# Side-chain swaps in a minibinder against an archaeal MogA/MoaB protein

An arginine on a β-strand marks this site, offering a partner both a charged side chain and a backbone that can form hydrogen bonds. It belongs to the target, an archaeal molybdenum cofactor biosynthesis protein of the MogA/MoaB family.

Target sequence: MSFYAIVTSDTLYNLFREGKEVKEDNGEKIRSIVEAEGHLFKGRSIVPNDASTIKQEIKRVVEDVGPDVIITTGGTGLSDRDVTIEAVEELFEKRIPGFGELLRFLSYGEIGSAAMLTRATAGVYKKTAIFSIPGSPHAVELALRRLILPEARHIVAHVRG

Starting minibinder, 87 residues: SAIEFVLTLRRSGNRYLVTIRALDDRRRLVRARLLGDPDARPVYLHFERSGRTWRPIRPSAPDDDARDADDLYDALTRRVKVELRAQ

Co-folded model of the target and the binder:
């Protein structure tokens, strides 16, 4: 399976554009996890918290890279800058509502009722499975190891027909 | 160690001084500065190792107004891959 990561972060976007070193980032964490499980990592992008930019980058990645799976991380909170869920859902041809439900269920086992605030979504866009998850390193680990990677082959098989 | 070269873009003819610096085993920082314009700000790209090749970590925004923009990114990507393979 091939994966591509899109990190939504105003801070990381500016640091990368300024040529500054970033020691920890979720794009590297996603690469490490998927490669350790024997999957291909096709690359990553950093985008600002802007709905139009997020949608344009997803479209570019689907057209130019063609991964089986796109993972977005960040921009899922409740502030005015948190636009990822709304942006990606505008692209979805079909939704996978069980992903967000199960991620919140797993989160509930760890943090109780605070899991109510955990926003995540998944869907299909042009034969590509897209998973949008919170920006915390723990949320990346949880979503990839417990949900996305165990089911990736099945999801892609259904998406591609 | 740093790699340094001049890149000339075919469409514009603009020439860039390019340096590639290692951040660690899996990451490189690329700096491209337009020659002939002392006020031009450098363009930065980050590259990461992908198996036996290197890929850009793309900062993607519609308001990026760097001179030569897509032509520079494409030319840098091609040339940097060549330079890093020759290491």
């Amino acid at each position: 399976m091939s994966f591509y990561a899109i990190v939504t972060s105003d801070t990381l976007y500016n640091l990368f554009r300024e040529g500054k070193e970033v020691k920890e980032d979720n794009g590297e964490k996603i690469r490490s996890i998927v490669e350790a499980e024997g999957h291909l990592f096709k690359g990553r992008s950093i985008v600002p918290n802007d709905a139009s930019t997020i949608k344009q980058e997803i479209k570019r990645v689907v057209e130019d890279v063609g991964p089986d799976v796109i993972i977005t991380t960040g921009g899922t909170g409740l502030s005015d800058r948190d636009v990822t869920i709304e942006a990606v859902e505008e692209l979805f041809e079909k939704r996978i509502p069980g992903f967000g439900e199960l991620l919140r269920f797993l989160s509930y086992g760890e943090i109780g009722s605070a899991a109510m605030l955990t926003r995540a979504t998944a869907g299909v866009y042009k034969k590509t499975a897209i998973f949008s998850i919170p920006g915390s390193p723990h949320a990346v680990e949880l979503a990839l190891r417990r949900l996305i990677l165990p089911e990736a082959r099945h999801i892609v098989a259904h998406v591609r027909g | 160690s740093a790699i340094e070269f001049v890149l000339t873009l075919r469409r514009s003819g603009n020439r860039y001084l390019v340096t590639i610096r290692a951040l660690d085993d899996r990451r490189r920082l690329v700096r491209a500065r337009l020659l002939g314009d002392p006020d031009a700000r450098p363009v930065y790209l980050h590259f990461e190792r992908s198996g036996r090749t290197w890929r850009p970590i793309r900062p993607s925004a519609p308001d990026d107004d760097a001179r030569d923009a897509d032509d520079l990114y494409d030319a840098l990507t091609r040339r940097v891959k060549v330079e890093l393979r020759a290491q």

All structures and binding effects described here are predicted by computation, and none is measured at the bench. Each variant is built on and compared with the incumbent, the best design so far.

## The binder's fourth and fifth strands

The first variant carries Tyr44→His in the binder's fourth strand. The starting design has no reliable placement on the target, so the tyrosine has no assignable partners. The swap is expected to hurt. The variant cannot be placed either, which leaves the result unexplained.

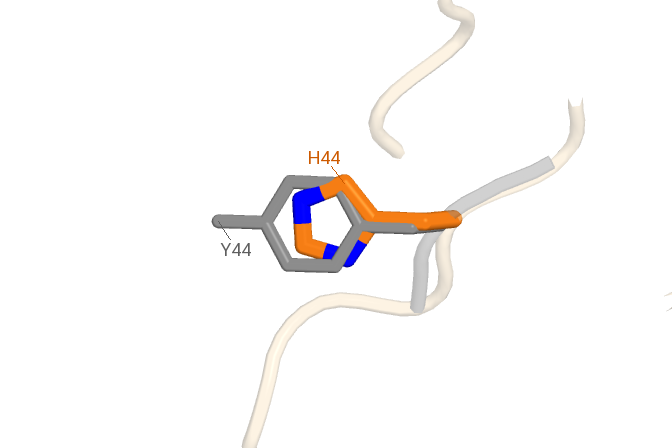
Binder Tyr44→His, with the old binder laid onto the new pose, the old side chain gray and the new one orange; target residues, blue elsewhere, are too distant to draw. Throughout, dashed lines are the polar contacts of just the one model drawn; the description keeps to bonds found in a majority of the models.

Ser50→Ile/Ile57→Trp enlarges a side chain on each of the fourth and fifth strands, again with no defined contacts beforehand. Together the swaps are expected to hurt. The binding mode stays uncertain, and their separate effects are unknown.

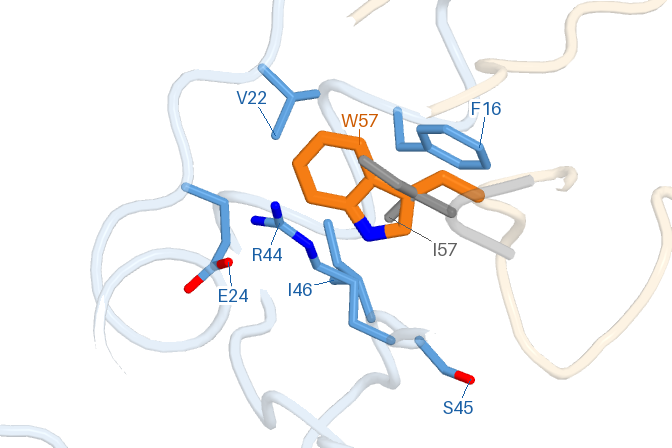
Binder Ile57→Trp, with target residues including Phe16, Arg44 and Ile46.

Arg55→Trp replaces a fifth-strand arginine whose partners are likewise undefined. It is expected to help greatly, and this variant becomes the incumbent. The binder now adopts a definite pose, in which Trp55 lies against target Lys42 and Gly43 and hydrogen-bonds to the backbone of Phe41. A flat ring probably suits the exposed backbone around a glycine, whereas arginine would bring positive charge near the lysine.

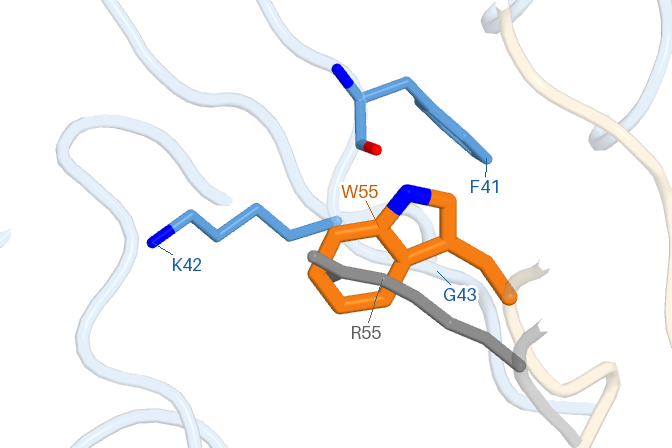
Binder Arg55→Trp, with target Phe41, Lys42 and Gly43.

Tyr44→His is next applied to the new incumbent, where the binder's tyrosine rests on target Glu18 and Gly19. Here it is expected to hurt badly. No dependable pose remains, perhaps because the smaller, more polar ring covers this helix end poorly.

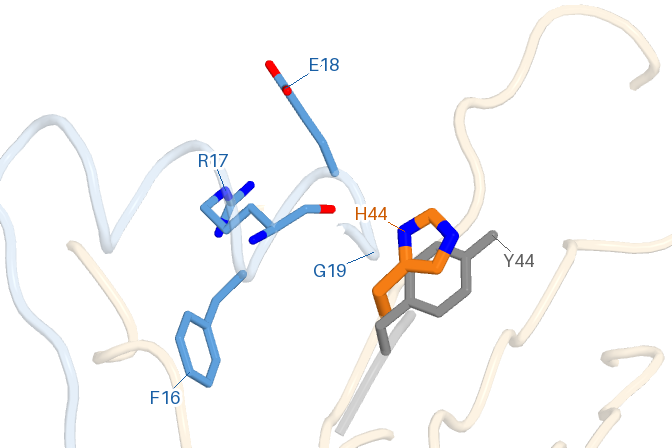
Binder Tyr44→His, with target Phe16, Arg17, Glu18 and Gly19.

Glu48→Ile removes a fourth-strand carboxylate that forms salt bridges with target Arg31 and Arg44, although it also sits near the like-charged Glu28. This swap is expected to hurt severely. The binder loses its defined placement, which suggests that pairing with the arginines outweighs any repulsion from the glutamate.

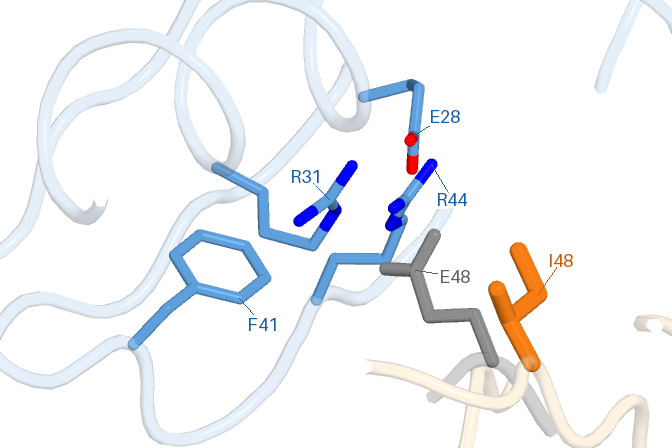
Binder Glu48→Ile, with target Glu28, Arg31, Phe41 and Arg44.

## In and around the strand pairing

Arg58→Tyr alters a fifth-strand residue whose backbone hydrogen-bonds to those of target Arg44 and Ile46, and which contacts target Arg60 despite their shared charge. Tyrosine is expected to hurt a great deal. The pose becomes unreliable, possibly because a rigid aromatic ring fits poorly beside the paired strands.

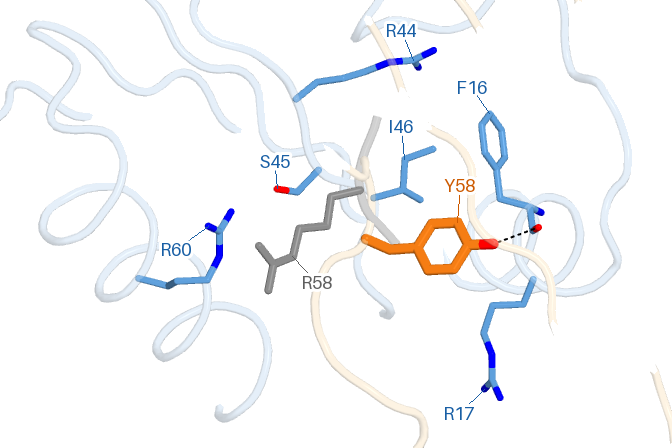
Binder Arg58→Tyr, with target residues including Arg44, Ile46 and Arg60.

In the following loop, Ser60→Leu replaces a serine that pairs with the backbone of target Ile46 and hydrogen-bonds to Glu57. The change is expected to hurt. Leucine keeps neither bond and only grazes target Tyr13. Binder Trp55 and Pro59 also lose contacts, although binder Arg27 gains one with target Lys23. The larger side chain may push this end of the pairing apart.

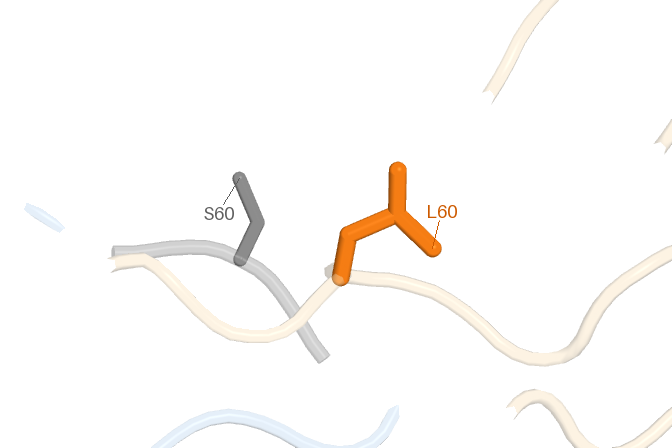
Binder Ser60→Leu, with the old binder laid onto the new pose and no target residue near enough to draw.

Arg58→Leu revisits the arginine that pairs with the target strand and lies against target Arg60. It is expected to make little difference, and the incumbent stays. The pose shifts, and leucine trades the backbone bonds for packing against target Tyr13, Phe16 and Arg17. Binder Ser50 switches from target Glu35 to the Lys42 backbone, while binder Trp55 loses its hydrogen bond. New packing and reduced charge repulsion plausibly offset the losses.

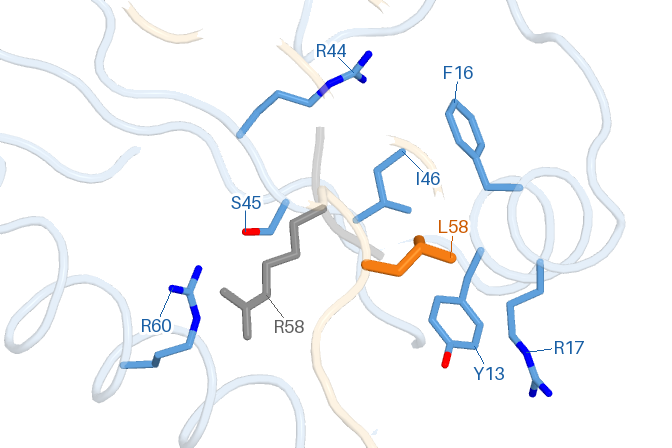
Binder Arg58→Leu, with target residues including Tyr13, Phe16, Arg17 and Arg60.

Pro56→Thr changes another fifth-strand residue that bonds to the backbone of target Arg44. Threonine is expected to hurt substantially. The model no longer settles on a pose. Threonine could in principle accept the same backbone bond, so its branched, polar side chain may be the difficulty.

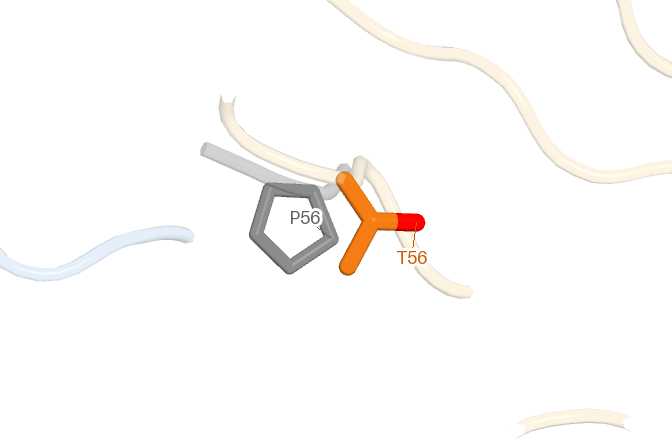
Binder Pro56→Thr, with no target residue near enough to draw.

## Against the target's helices

Ser50→Gln lengthens a fourth-strand side chain that hydrogen-bonds to Glu35 on a target helix. The swap is expected to hurt sharply. No trustworthy placement results; glutamine can form hydrogen bonds too, but may be too long for this space.

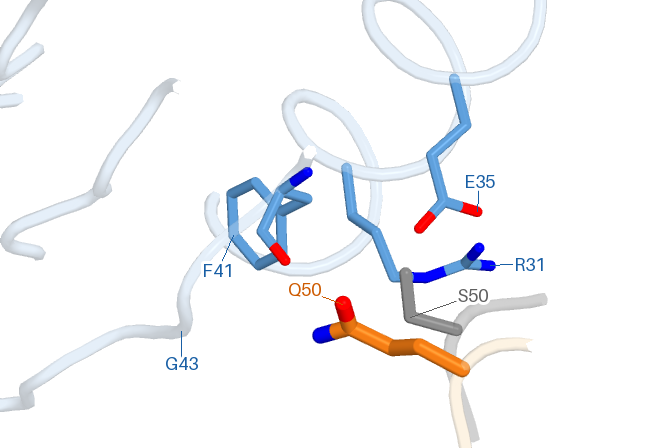
Binder Ser50→Gln, with target Arg31, Glu35, Phe41 and Gly43.

Pro59→Met replaces the fifth-strand proline that nestles against the helical target residues Tyr13, Phe16 and Arg17. Methionine is expected to hurt greatly. The binder's position becomes uncertain, suggesting that a flexible nonpolar chain cannot stand in for the compact ring.

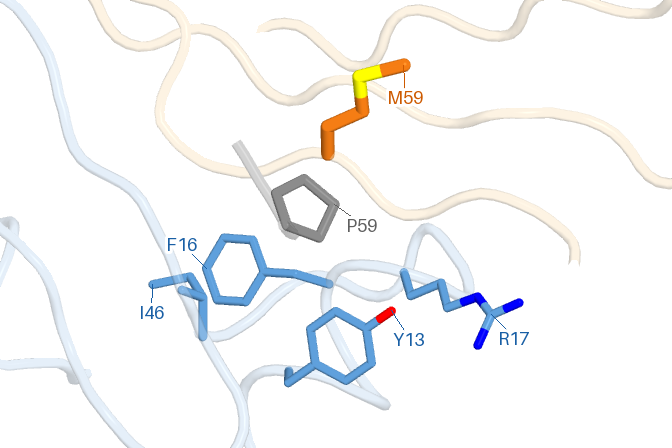
Binder Pro59→Met laid onto the earlier design's pose, with target Tyr13, Phe16, Arg17 and Ile46.

Pro59→Tyr presents an aromatic ring to that same helical patch. It too is expected to hurt badly, and it yields no credible pose. Both replacements add bulk and release proline's restraint on the backbone, and either effect could be responsible.

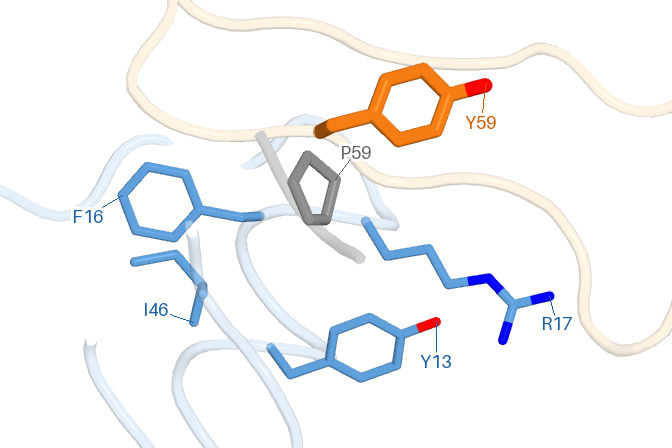
Binder Pro59→Tyr laid onto the earlier design's pose, with target Tyr13, Phe16, Arg17 and Ile46.

## The binder's sheet, loop and helix

Pro56→Ala/Asp70→Asn changes the proline that pairs with target Arg44, along with a helix aspartate that just reaches target Arg60. The pair is expected to help, and both swaps carry forward. Ala56 and Asn70 only brush those respective partners. Elsewhere, the backbone of binder Ser60 gains a hydrogen bond to target Tyr13, while Ser60 loses its bond to Glu57. Binder Trp55 loses its bond to target Phe41, and binder Leu23 its packing on target Glu21. These contacts do not clearly explain the gain, and neither swap can be credited alone.

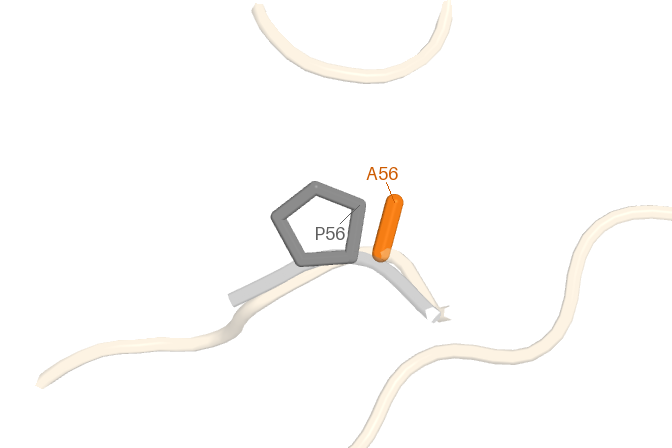
Binder Pro56→Ala, with no target residue near enough to draw.

Pro59→Leu/Ser60→Pro replaces the proline lying on target Tyr13 and Arg17 and the serine whose backbone bonds to target Tyr13 and Ile46. This combination is expected to hurt. In a shifted pose, Leu59 contacts target Tyr13, Phe16, Arg17 and Ile46, Pro60 meets target Val47 and Glu57, and both new residues bond to Tyr13 through their backbones. However, position 60 no longer pairs with Ile46, and binder Arg27 loses its links to target Val22 and Glu28. The added packing apparently fails to repay those polar contacts.

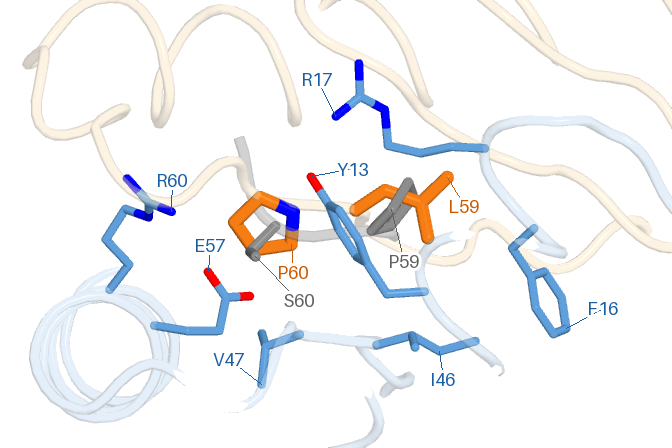
Binder Pro59→Leu/Ser60→Pro, with target residues including Tyr13, Phe16, Ile46, Val47 and Glu57.

On the third strand, Arg27→Lys exchanges an arginine that bonds to the backbone of target Val22 and forms a salt bridge with Glu28, near the like-charged Arg44. The expected effect is about neutral, so the swap is not kept. Lysine bonds to the backbones of target Val22 and Lys23. That extra bond and less repulsion may balance the lost salt bridge.

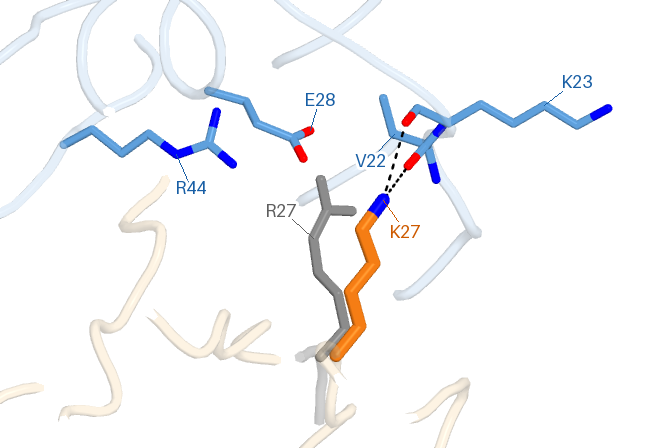
Binder Arg27→Lys, with target Val22, Lys23, Glu28 and Arg44.

Ser50→Asn/Pro62→Asp alters the serine bonded to target Glu35 and a loop proline resting on target Arg17. These swaps are expected to hurt severely. Asn50 keeps the Glu35 bond and leans on target Arg31, while Asp62 only skims target Tyr13 and Arg17. The salt bridges from binder Glu48 to target Arg31 and from binder Arg27 to target Glu28 disappear. Crowding of this charged network or loss of the proline's packing could be the cause, and the variant does not separate them.

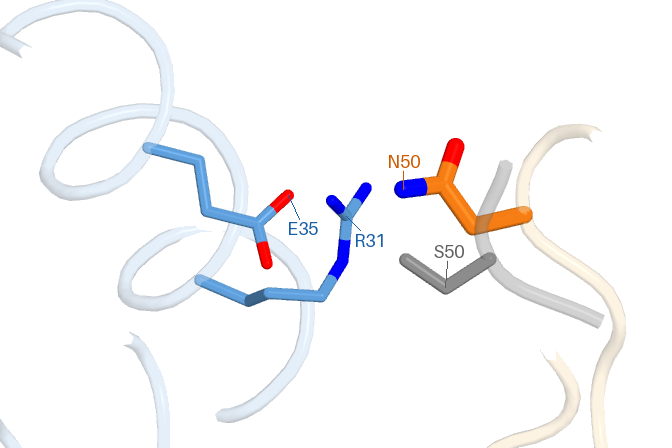
Binder Ser50→Asn, with the old binder laid onto the new pose, beside target Arg31 and Glu35.

Ala69→Leu enlarges a residue of the binder's helix that has no consistent target contact. Leucine is expected to help, and the variant becomes the incumbent. Leu69 touches target Arg17 only lightly, while binder Pro59 regains packing against target Phe16. The benefit may be indirect, through better seating of that proline.

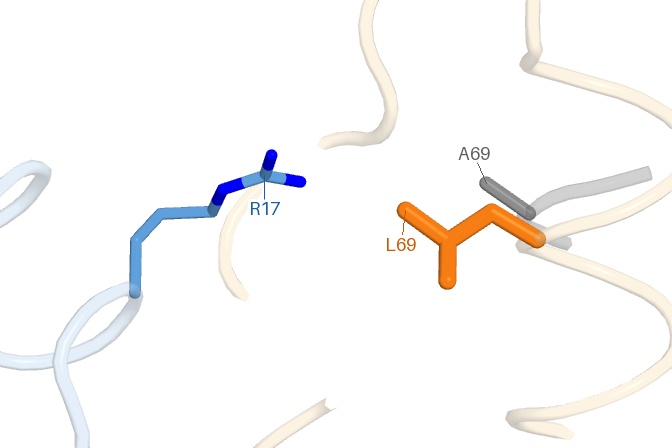
Binder Ala69→Leu, with target Arg17.

## The whole interface

The best design overall carries Arg55→Trp/Pro56→Ala/Ala69→Leu/Asp70→Asn. Together these swaps are expected to help greatly relative to the start, and the interface is predicted with confidence.

Final sequence: SAIEFVLTLRRSGNRYLVTIRALDDRRRLVRARLLGDPDARPVYLHFERSGRTWWAIRPSAPDDDARDLNDLYDALTRRVKVELRAQ

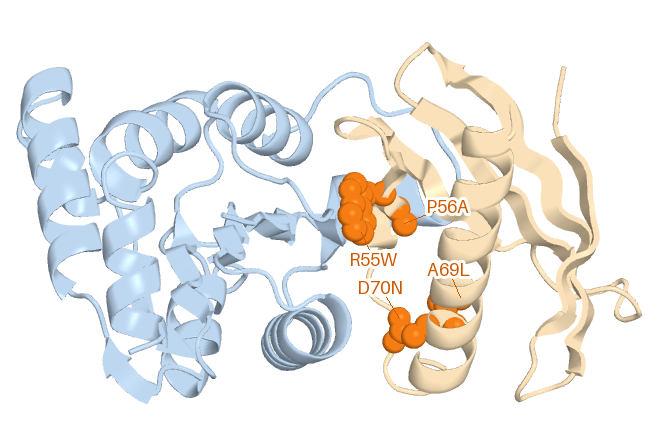
The final complex, with the target pale blue, the binder pale orange and side chains that differ from the start as orange spheres.

The predictions favor a binder that pairs its backbone with the target strand at Arg44 and Ile46, here through binder positions 58 and 60. Along that stretch of the binder they favor tryptophan at 55 against target Phe41 to Gly43, a compact proline at 59 against target Tyr13, Phe16 and Arg17, and a small serine at 60. Binder Ile57 adds packing on target Phe16, Arg44 and Ile46.

On the binder's fourth strand, the preferred residues are tyrosine at 44 over target Glu18 and Gly19, an acid at 48 for target Arg31 and Arg44, and a short hydrogen-bonding side chain at 50 for target Glu35. Binder position 27 accepts arginine or lysine, and 58 accepts arginine or leucine. Leucine at 69 is favored, as is alanine at 56 together with asparagine at 70, although all three make little direct contact.

The predictions argue against removing the charge at binder position 48, adding bulk at 50, 59 or 60, or placing histidine at 44, threonine at 56 or tyrosine at 58.